# Nanobody contacts with a Burkholderiales DUF192 domain-containing protein

Target, a DUF192 domain-containing protein from Burkholderiales: MVGVALAPLRLHRALSFKARLLGLHARPRLSPEQGLWLYPCRAVHTFGLAYDIDVVFLDAGLRVLKVHASLGPGRMAFCLRASSVVELHGGYCMGNPYYSNAIRQALVE

Starting binder, a 114-residue nanobody (VHH): QVQLVESGGGLVQAGGSLRLSCAASGSISNIVAMGWYRQAPGKQRELVAAISNSGKTKYADSVKGRFTLSRDNAKNTVYLQMNSLKPEDTAVYYCNVNSDRAYWGQGTQVTVSS

Here is the predicted structure of the unmutated complex.
């Protein structure tokens, strides 16, 4: 990784049906160093949120399939091949070019 | 193989303008963001400006109102218009294209003399 500081990302895990259903609505707004990992999951929405989020769809090997950078409120996103989803502070991926490495590190810890 | 080709750097007097451009050679799928970073001697590389695949822009506070990022999607090219340049803008400017991995240009020197 070249020349850019990378703060460790901390991912909260939404593994139960209830946690996945509630998503970010059950939590304070994420800080720039926090995210939510939803597993299993292939679709998310931003209805009822008042802020943008980044949405990252992952396959079973934690490889990035699709990213919605700064997805606004009242939107839906899905990825048919996804095994899981990471929700991040809006603008995280734009400001952190090594976001995919940060996600993998947070999940394999 | 993907390469980013930067141009437009150089020496300019304070108050002047420069326009940087960056073109991607090769194909990059699933671009998340494109933009510019800069690195002054002894400092970490910092974001200057970026535009996301959803069209959202982000600027460093120190450049807001002076720098304008634009993108030509047909050419996979980004431009940074830098106006009202100050000596503190002196740095190596790096093009960044971000997808599932980060792509970086080799950098172009911008020097602003007082």
């Amino acid at each position: 990784m070249v020349g850019v500081a990378l703060a460790p990302l901390r991912l909260h895990r939404a593994l139960s049906f209830k946690a996945r259903l509630l998503g970010l609505h059950a939590r304070p707004r994420l800080s720039p160093e926090q995210g939510l990992w939803l597993y299993p999951c292939r679709a998310v929405h931003t209805f009822g949120l008042a802020y943008d989020i980044d949405v990252v769809f992952l396959d079973a090997g934690l490889r990035v399939l699709k990213v919605h950078a700064s997805l606004g409120p009242g939107r839906m996103a899905f990825c048919l091949r996804a095994s899981s989803v990471v929700e991040l502070h809006g603008g995280y991926c734009m400001g952190n070019p090594y976001y995919s490495n940060a996600i993998r590190q947070a999940l394999v810890e | 193989q993907v390469q980013l080709v930067e141009s437009g750097g150089g020496l300019v007097q304070a108050g002047g303008s420069l326009r940087l451009s960056c073109a991607a050679s090769g194909s990059i799928s699933n671009i998340v963001a494109m933009g510019w970073y800069r690195q002054a001697p002894g400092k970490q590389r910092e974001l200057v400006a970026a535009i996301s695949n959803s069209g959202k822009t982000k600027y460093a506070d120190s450049v807001k109102g002076r720098f304008t990022l634009s993108r030509d999607n047909a050419k996979n090219t980004v431009y940074l218009q830098m106006n009202s340049l100050k000596p503190e803008d002196t740095a190596v400017y790096y093009c960044n294209v971000n997808s599932d991995r980060a792509y970086w240009g080799q950098g172009t020197q911008v020097t602003v003399s007082s």

The site centred on two stretches of the target: a strand and loop from Val64 to Gly72, and a partly helical segment from Gly91 to Ser100. At the start, the binder's CDR1 and CDR2 met the first stretch and target Met94, while CDR3 lay along target Pro97 to Ser100. Framework residues reached the target's N-terminal loop.

Numbering is sequential along each chain and follows no antibody scheme. Target residues are labelled as such, and all others are the binder's. Each variant was made from the parent, the best design up to that point, and compared with it. All structures and binding effects came from computation, not measurement.

## CDR2 and CDR3 around target Met94

With Ser52 to Met, predicted binding weakened sharply. The serine had rested against target Met94, and with methionine in its place the binder could not be positioned reliably. The longer side chain may have fitted poorly, but there were no dependable contacts to confirm that. Ser52 stayed.

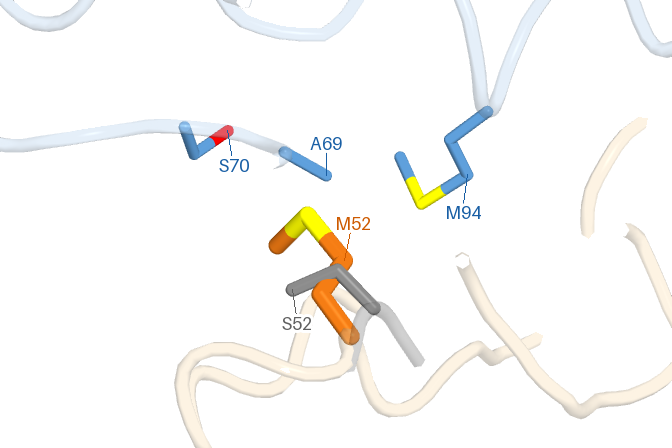
Ser52 to Met beside target Ala69, Ser70 and Met94, with the old side chain in gray, the new one in orange and target residues in blue. Each close-up shows one of several predicted models, with close polar atoms joined by dashes; the description keeps to bonds found in a majority of the models.

Changing Lys56 to Ser left the nanobody about as good a binder in the prediction. The lysine's salt bridge to target Asp52 disappeared, and the serine only grazed target Ser70 and Met94. Ser52 also came off target Met94, while Trp104 picked up target Val2. The salt bridge thus seemed dispensable, but with nothing gained overall, the parent was retained.

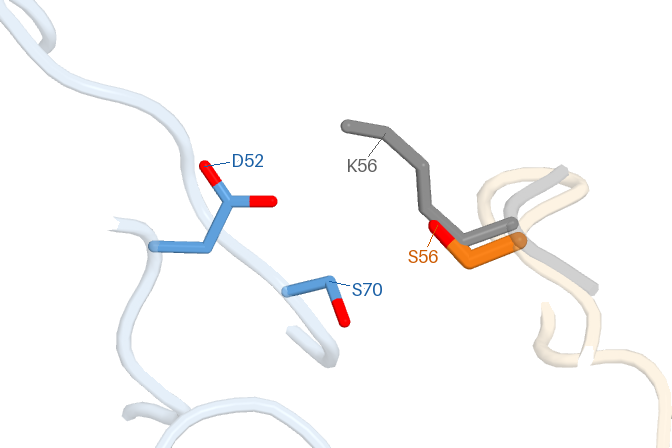
Lys56 to Ser, with target Asp52 and Ser70.

The variant carrying Thr57 to Val and Ser99 to Ala had lower computed affinity than the parent. Residue 57 still hardly touched target Met94, residue 99 kept its backbone hydrogen bond to target Tyr99, and Trp104 gained contact with target Val2. Each mutation removed a hydroxyl, but the contacts did not explain the decline. Neither was kept.

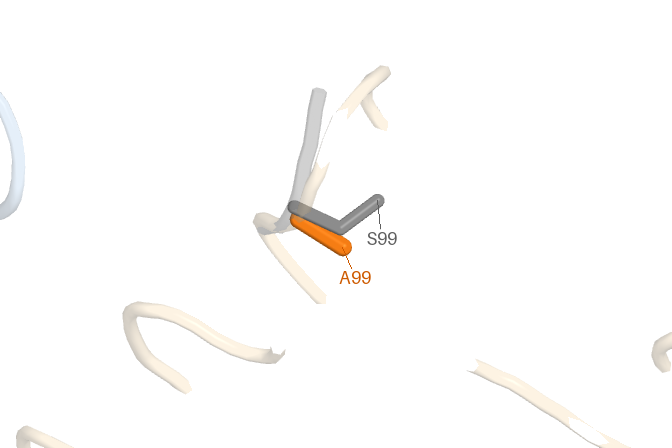
Ser99 to Ala, with no target residue near enough to be drawn.

For Asn98 to Pro with Asp100 to Glu, predicted affinity declined. Proline lay against target Cys93, Pro97 and Tyr99 but, having no donor, could not replace the asparagine's hydrogen bonds to the backbone of target Cys93 and Pro97. Glu100 kept the backbone bond to target Ser100 and lost contact with target Val64. Although Asn96 gained packing against target Pro97, Val32 and Ser99 lost their contacts with target Tyr99, suggesting that CDR3 had shifted. The pair was dropped.

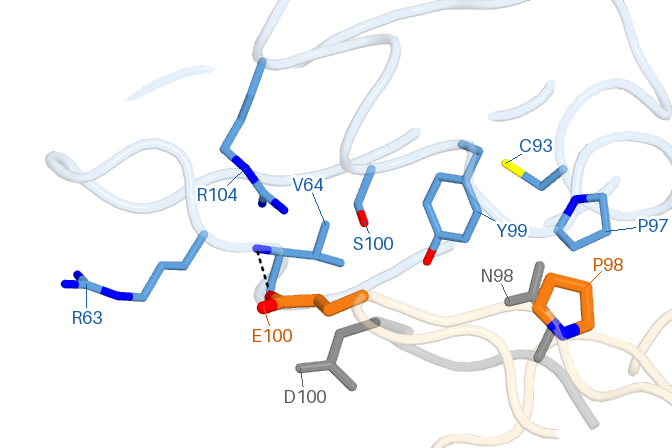
Asn98 to Pro and Asp100 to Glu, with target Val64, Cys93, Pro97, Tyr99 and Ser100.

The Ser52 to Arg variant was predicted to bind less strongly than the parent. Arginine stayed against target Met94 and hydrogen-bonded to target Ser70, and Val32 also reached target Met94. However, Asn53 and Ser54 lost their bonds to the target backbone, and Lys56 its salt bridge. Accommodating the long side chain probably displaced the rest of CDR2, and the serine remained.

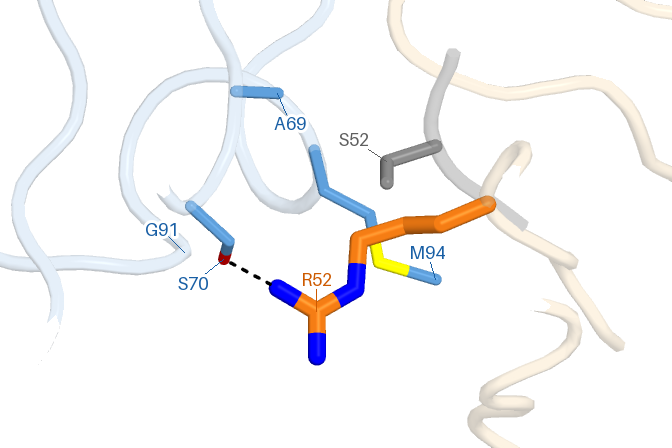
Ser52 to Arg among target Ala69, Ser70, Gly91 and Met94.

## CDR1 and CDR2 along target Val64 to Ser70

With Asn30 to Leu and Ile51 to Tyr, predicted binding improved. Asn30 had brushed target Leu65, whereas leucine lightly touched target Val64, Lys66, Val67 and Tyr99. Residue 51 remained at the fringe of target Met94. The clearer change was indirect: Ser52 and Asn53 gained hydrogen bonds to the backbone of target Ala69, perhaps because CDR2 was better seated. This variant, with both mutations, became the parent.

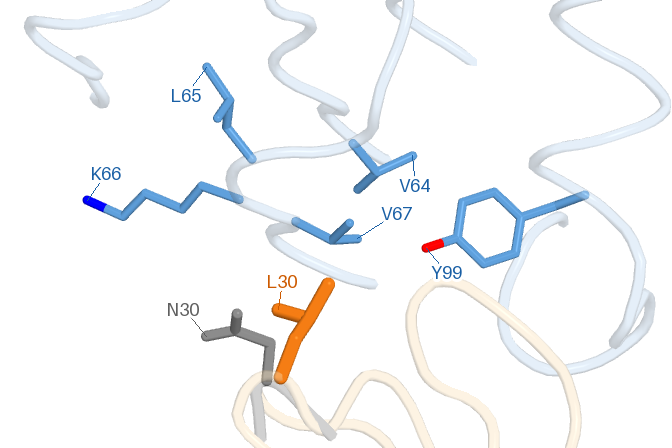
Asn30 to Leu, with target Val64 to Val67 and Tyr99.

Changing Tyr51 to Leu gave a binder expected to be about as strong as the parent. Both side chains made only glancing contact with target Met94, so the aromatic ring appeared unnecessary for the interface. Tyr51 was carried forward.

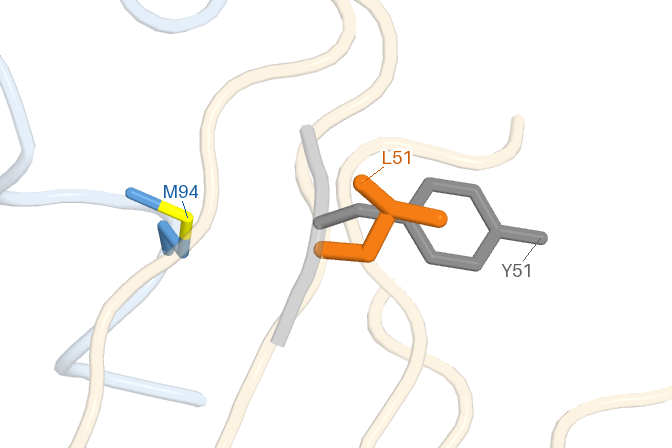
Tyr51 to Leu near target Met94.

The variant with Val32 to Tyr and Ser54 to Asp had far lower computed affinity than the parent. Tyr32 still lay against target Val67 and Tyr99, while Asp54 traded the bond to target Ala69's backbone for a hydrogen bond and packing with target His68. Ala50 came off target Met94, and Asn98 lost its hold on target Cys93 and Tyr99. Either the larger ring or the new charge could have disturbed the fit, and both were discarded.

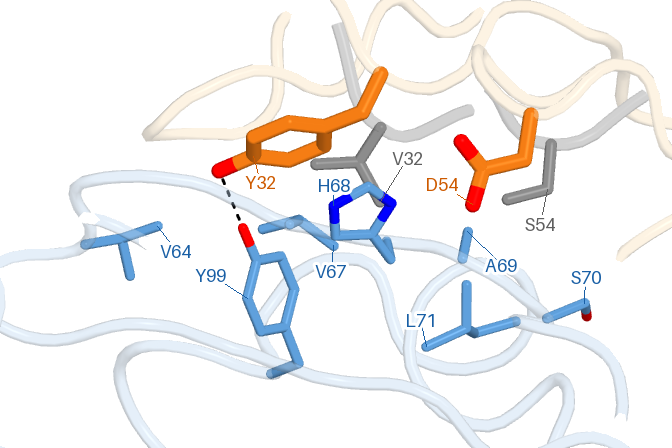
Val32 to Tyr and Ser54 to Asp, with target Val67, His68, Ala69 and Tyr99.

For Lys56 to Tyr, predicted affinity fell steeply. Lysine had paired with target Asp52 and leaned on target Ser70, whereas tyrosine lay against target Ser70 and Met94 with no salt bridge. Since serine had given up that bridge without evident cost in the earlier parent, the broad, rigid ring was the likelier problem. Lys56 stayed.

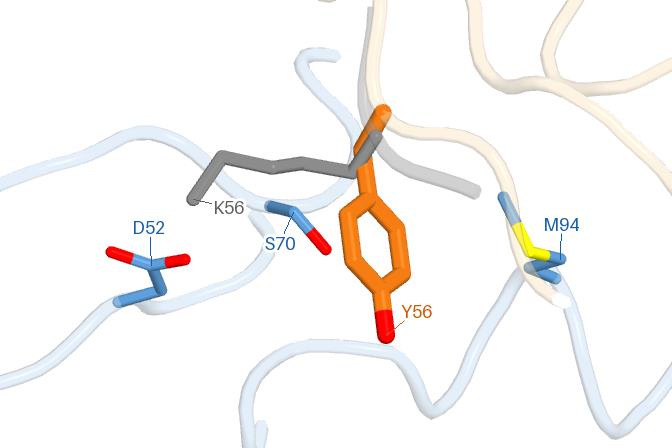
Lys56 to Tyr, with target Asp52, Ser70 and Met94.

## CDR3 and CDR1 near target Tyr99

The Asn98 to Ile variant was predicted to bind more strongly than the parent. Asparagine had hydrogen-bonded to the backbone of target Cys93 while resting against target Pro97 and Tyr99. Isoleucine gave up the bond, kept that packing and added target Met94. This largely nonpolar patch apparently suited a branched hydrocarbon better than an amide, which is costly to remove from water. Ile98 joined the parent.

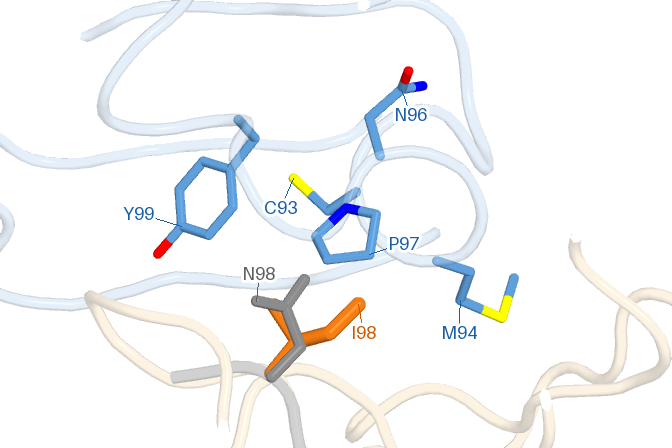
Asn98 to Ile among target Cys93, Met94, Asn96, Pro97 and Tyr99.

With Leu30 to Tyr and Asp100 to Leu, modelled binding weakened. Tyr30 replaced the leucine's light contacts with a hydrogen bond to the backbone of target Val67. Leu100 reached target Val64 but lost the backbone bond to target Ser100, and Gln44 parted from target Ala5. The losses may have outweighed the gains, though neither mutation was tested alone. The parent was unchanged.

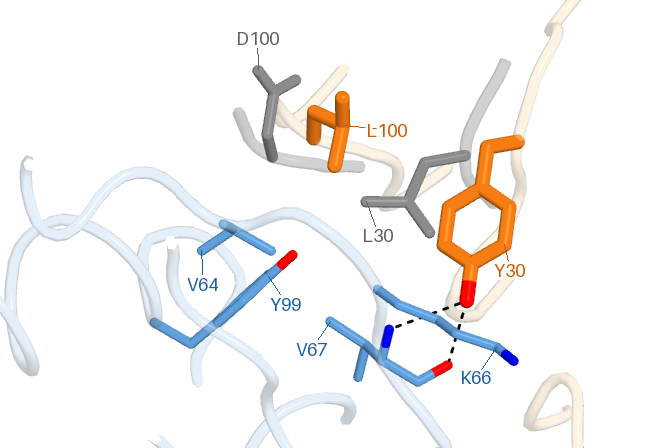
Leu30 to Tyr and Asp100 to Leu, with target Val64, Lys66, Val67 and Tyr99.

## The CDR loops from target Ala69 across to target Tyr99

Changing Ser52 to Asn and Asn53 to Tyr left a much weaker binder in the prediction. Asn52 still packed against target Ala69 and Met94, but bonded to target Ser70 instead of the backbone of target Ala69. Tyr53 found no lasting contact where asparagine had bonded to the backbone of target Val67 and Ala69. Losing this polar network was a plausible cause, and the pair was dropped.

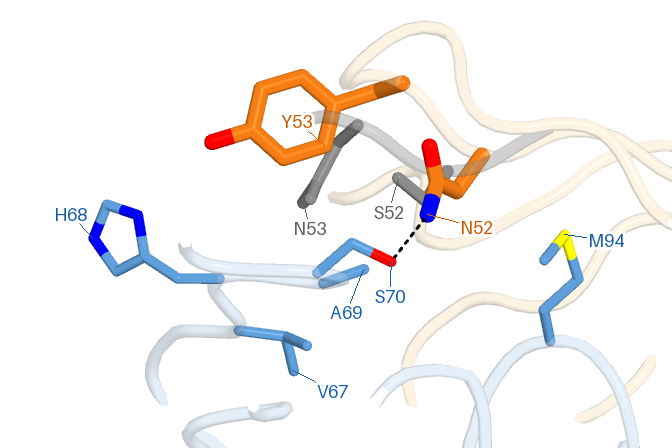
Ser52 to Asn and Asn53 to Tyr, with target Val67 to Ser70 and Met94.

The variant carrying Lys56 to Arg and Arg101 to Asp roughly matched the parent in computed affinity. Arg56 preserved the positive charge, the salt bridge to target Asp52 and the contact with target Ser70. Residue 101 skimmed target Pro97 before, and target Pro97 and Tyr98 afterwards, so its charge may have mattered little. Neither mutation was adopted.

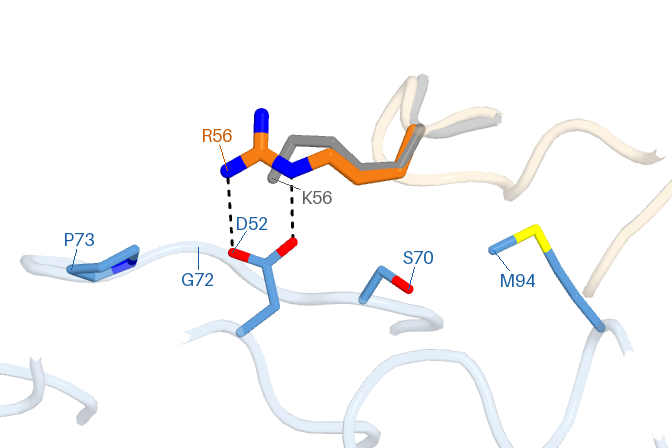
Lys56 to Arg, with target Asp52, Ser70, Gly72, Pro73 and Met94.

For Ser99 to Ile, predicted affinity dropped greatly. The backbone hydrogen bond to target Tyr99 survived, and the only contact lost was that of Gln44 with target Ala5, which hardly explained so large an effect. Serine may have supported the shape or solvation of CDR3, an idea consistent with the earlier variant containing Ala99. Ser99 stayed.

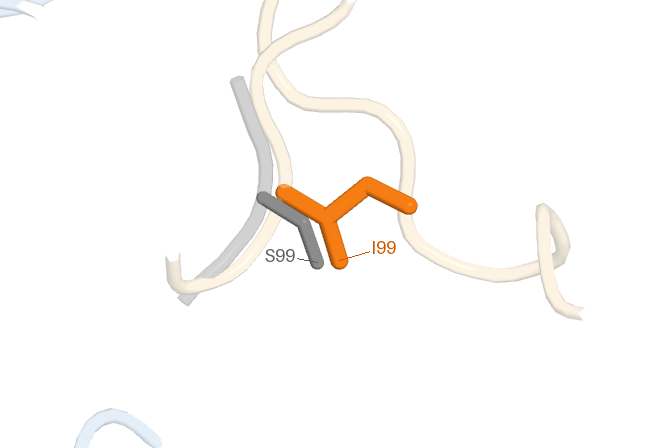
Ser99 to Ile, with no target residue close enough to appear.

The Ala33 to Leu variant was predicted to bind far less strongly than the parent. Alanine's methyl group had sat against target Met94, and leucine yielded no trustworthy arrangement of the complex. There was probably too little room for it, and alanine was retained.

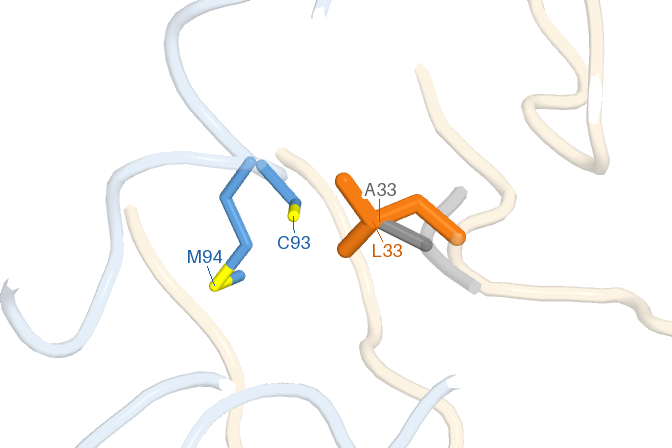
Ala33 to Leu beside target Cys93 and Met94.

With Ser52 to Ile and Arg101 to Pro, modelled binding weakened greatly. Ile52 kept the packing against target Ala69 and Met94 but lacked a hydroxyl to bond to the target backbone, and Pro101 made no persistent contact. Leu47 gained target Met94, and Asp100 added contacts with target Val64 and Ser100. However, Gln44 left target Ala5, Arg45 lost its backbone bond to target Gly3, and Lys56 came off target Ser70. Such scattered changes suggested a shift of the whole binder. Neither mutation was kept.

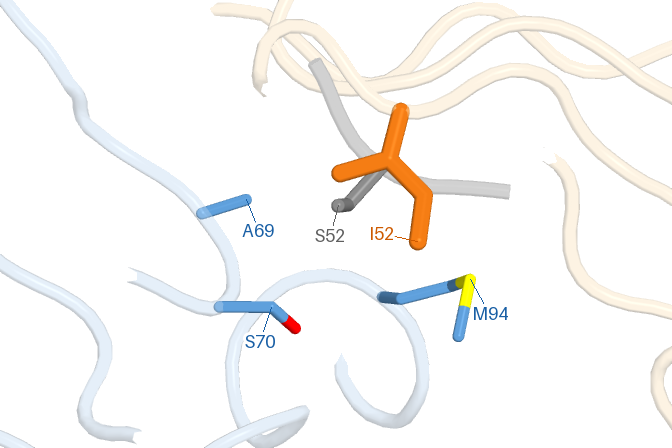
Ser52 to Ile, with target Ala69, Ser70 and Met94.

Changing Val32 to Ile and Ser52 to Ala produced a binder expected to be far weaker. Ile32 added target Cys93 to its contacts with target Val67 and Tyr99. Ala52 retained the serine's packing but lost the bond to target Ala69, and Ala50 came off target Met94. The missing hydroxyl or the extra bulk at residue 32 could have been responsible, and the parent stood.

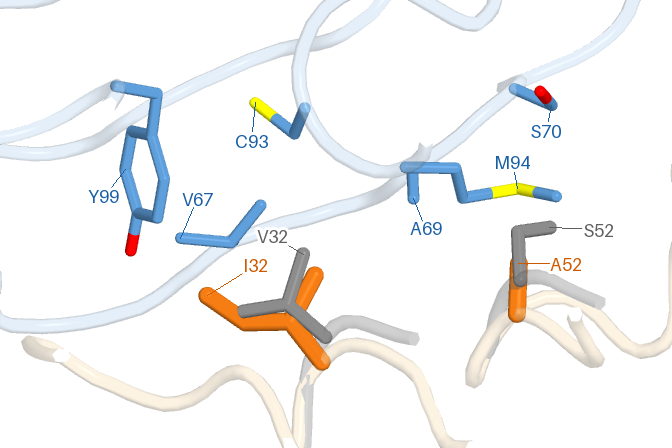
Val32 to Ile and Ser52 to Ala, with target Val67, Ala69, Ser70, Cys93, Met94 and Tyr99.

The variant with Ser54 to Thr and Asn96 to Leu had higher computed affinity than the parent. Threonine, which keeps a hydroxyl and adds a methyl, held the bond to target Ala69's backbone, added one to that of target Ser70, and nestled against target His68, Ser70 and Leu71. Leu96 packed against target Pro97, which asparagine had only grazed. Lys56 also bonded to the backbone of target Ser70, although Ala33 lost contact with target Met94. Closer packing at either position could have helped, and both mutations entered the parent.

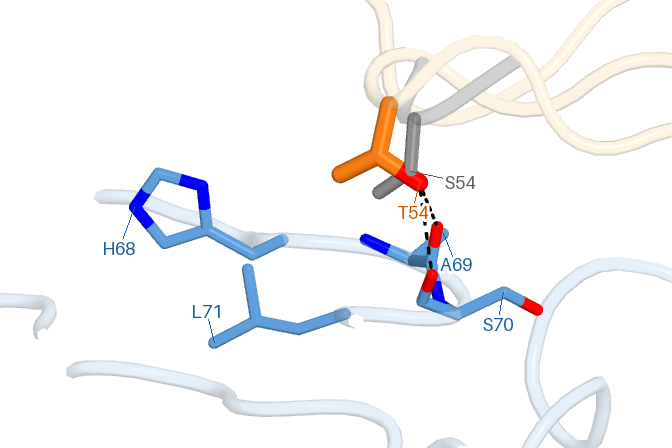
Ser54 to Thr, with target His68, Ala69, Ser70 and Leu71.

For Tyr51 to Met, predicted affinity held about steady. Like the other side chains tried here, methionine scarcely reached target Met94, again suggesting little direct role for this position. The parent kept its tyrosine.

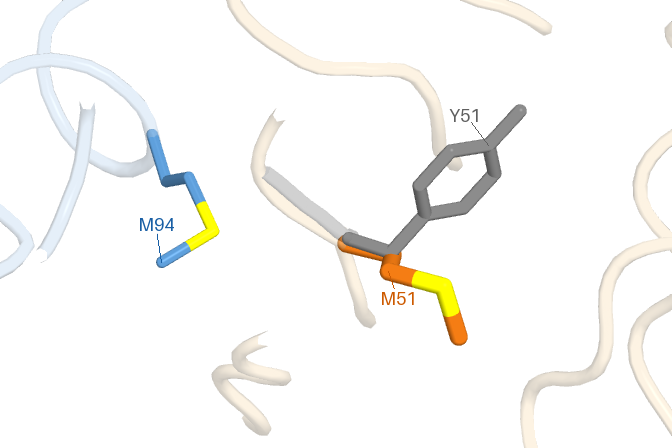
Tyr51 to Met near target Met94.

## The whole interface

The best design combined Asn30 to Leu, Ile51 to Tyr, Ser54 to Thr, Asn96 to Leu and Asn98 to Ile. It was predicted to bind far better than the starting nanobody, and its interface was modelled with confidence.

Final sequence: QVQLVESGGGLVQAGGSLRLSCAASGSISLIVAMGWYRQAPGKQRELVAAYSNTGKTKYADSVKGRFTLSRDNAKNTVYLQMNSLKPEDTAVYYCLVISDRAYWGQGTQVTVSS

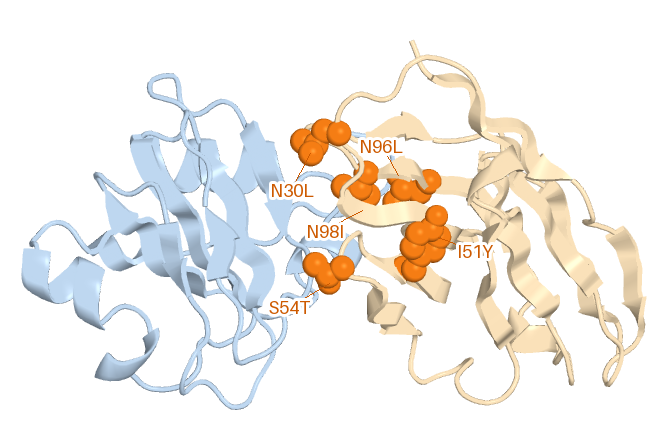
The final complex, with the target in pale blue, the binder in pale orange and side chains that differ from the start as orange spheres.

The predictions favored nonpolar packing against target Met94, Pro97 and Tyr99. Ile98 gave the clearest evidence, being the only gain from a lone mutation, and Leu96 fitted the same pattern. Along the backbone of target Val67 to Ser70, they favored compact hydrogen-bonding side chains: Ser52, Asn53 and Thr54. Ser99 and Asp100 supplied backbone bonds to target Tyr99 and Ser100. Framework residues Tyr37, Arg45 and Trp104 covered target Val4 and its surroundings, but were never varied.

Position 51 tolerated tyrosine, leucine or methionine, and position 56 lysine, arginine or serine. The predictions argued against leucine at 33, tyrosine at 56 and isoleucine at 99 and, on evidence from paired mutations only, against enlarging Val32 or replacing Asn53 or Asp100. Every variant that replaced Ser52 fared worse. Overall, they favored a binder that kept residues 33 and 52 small, met the target's exposed backbone with short polar side chains, and covered the patch around target Pro97 with aliphatic ones.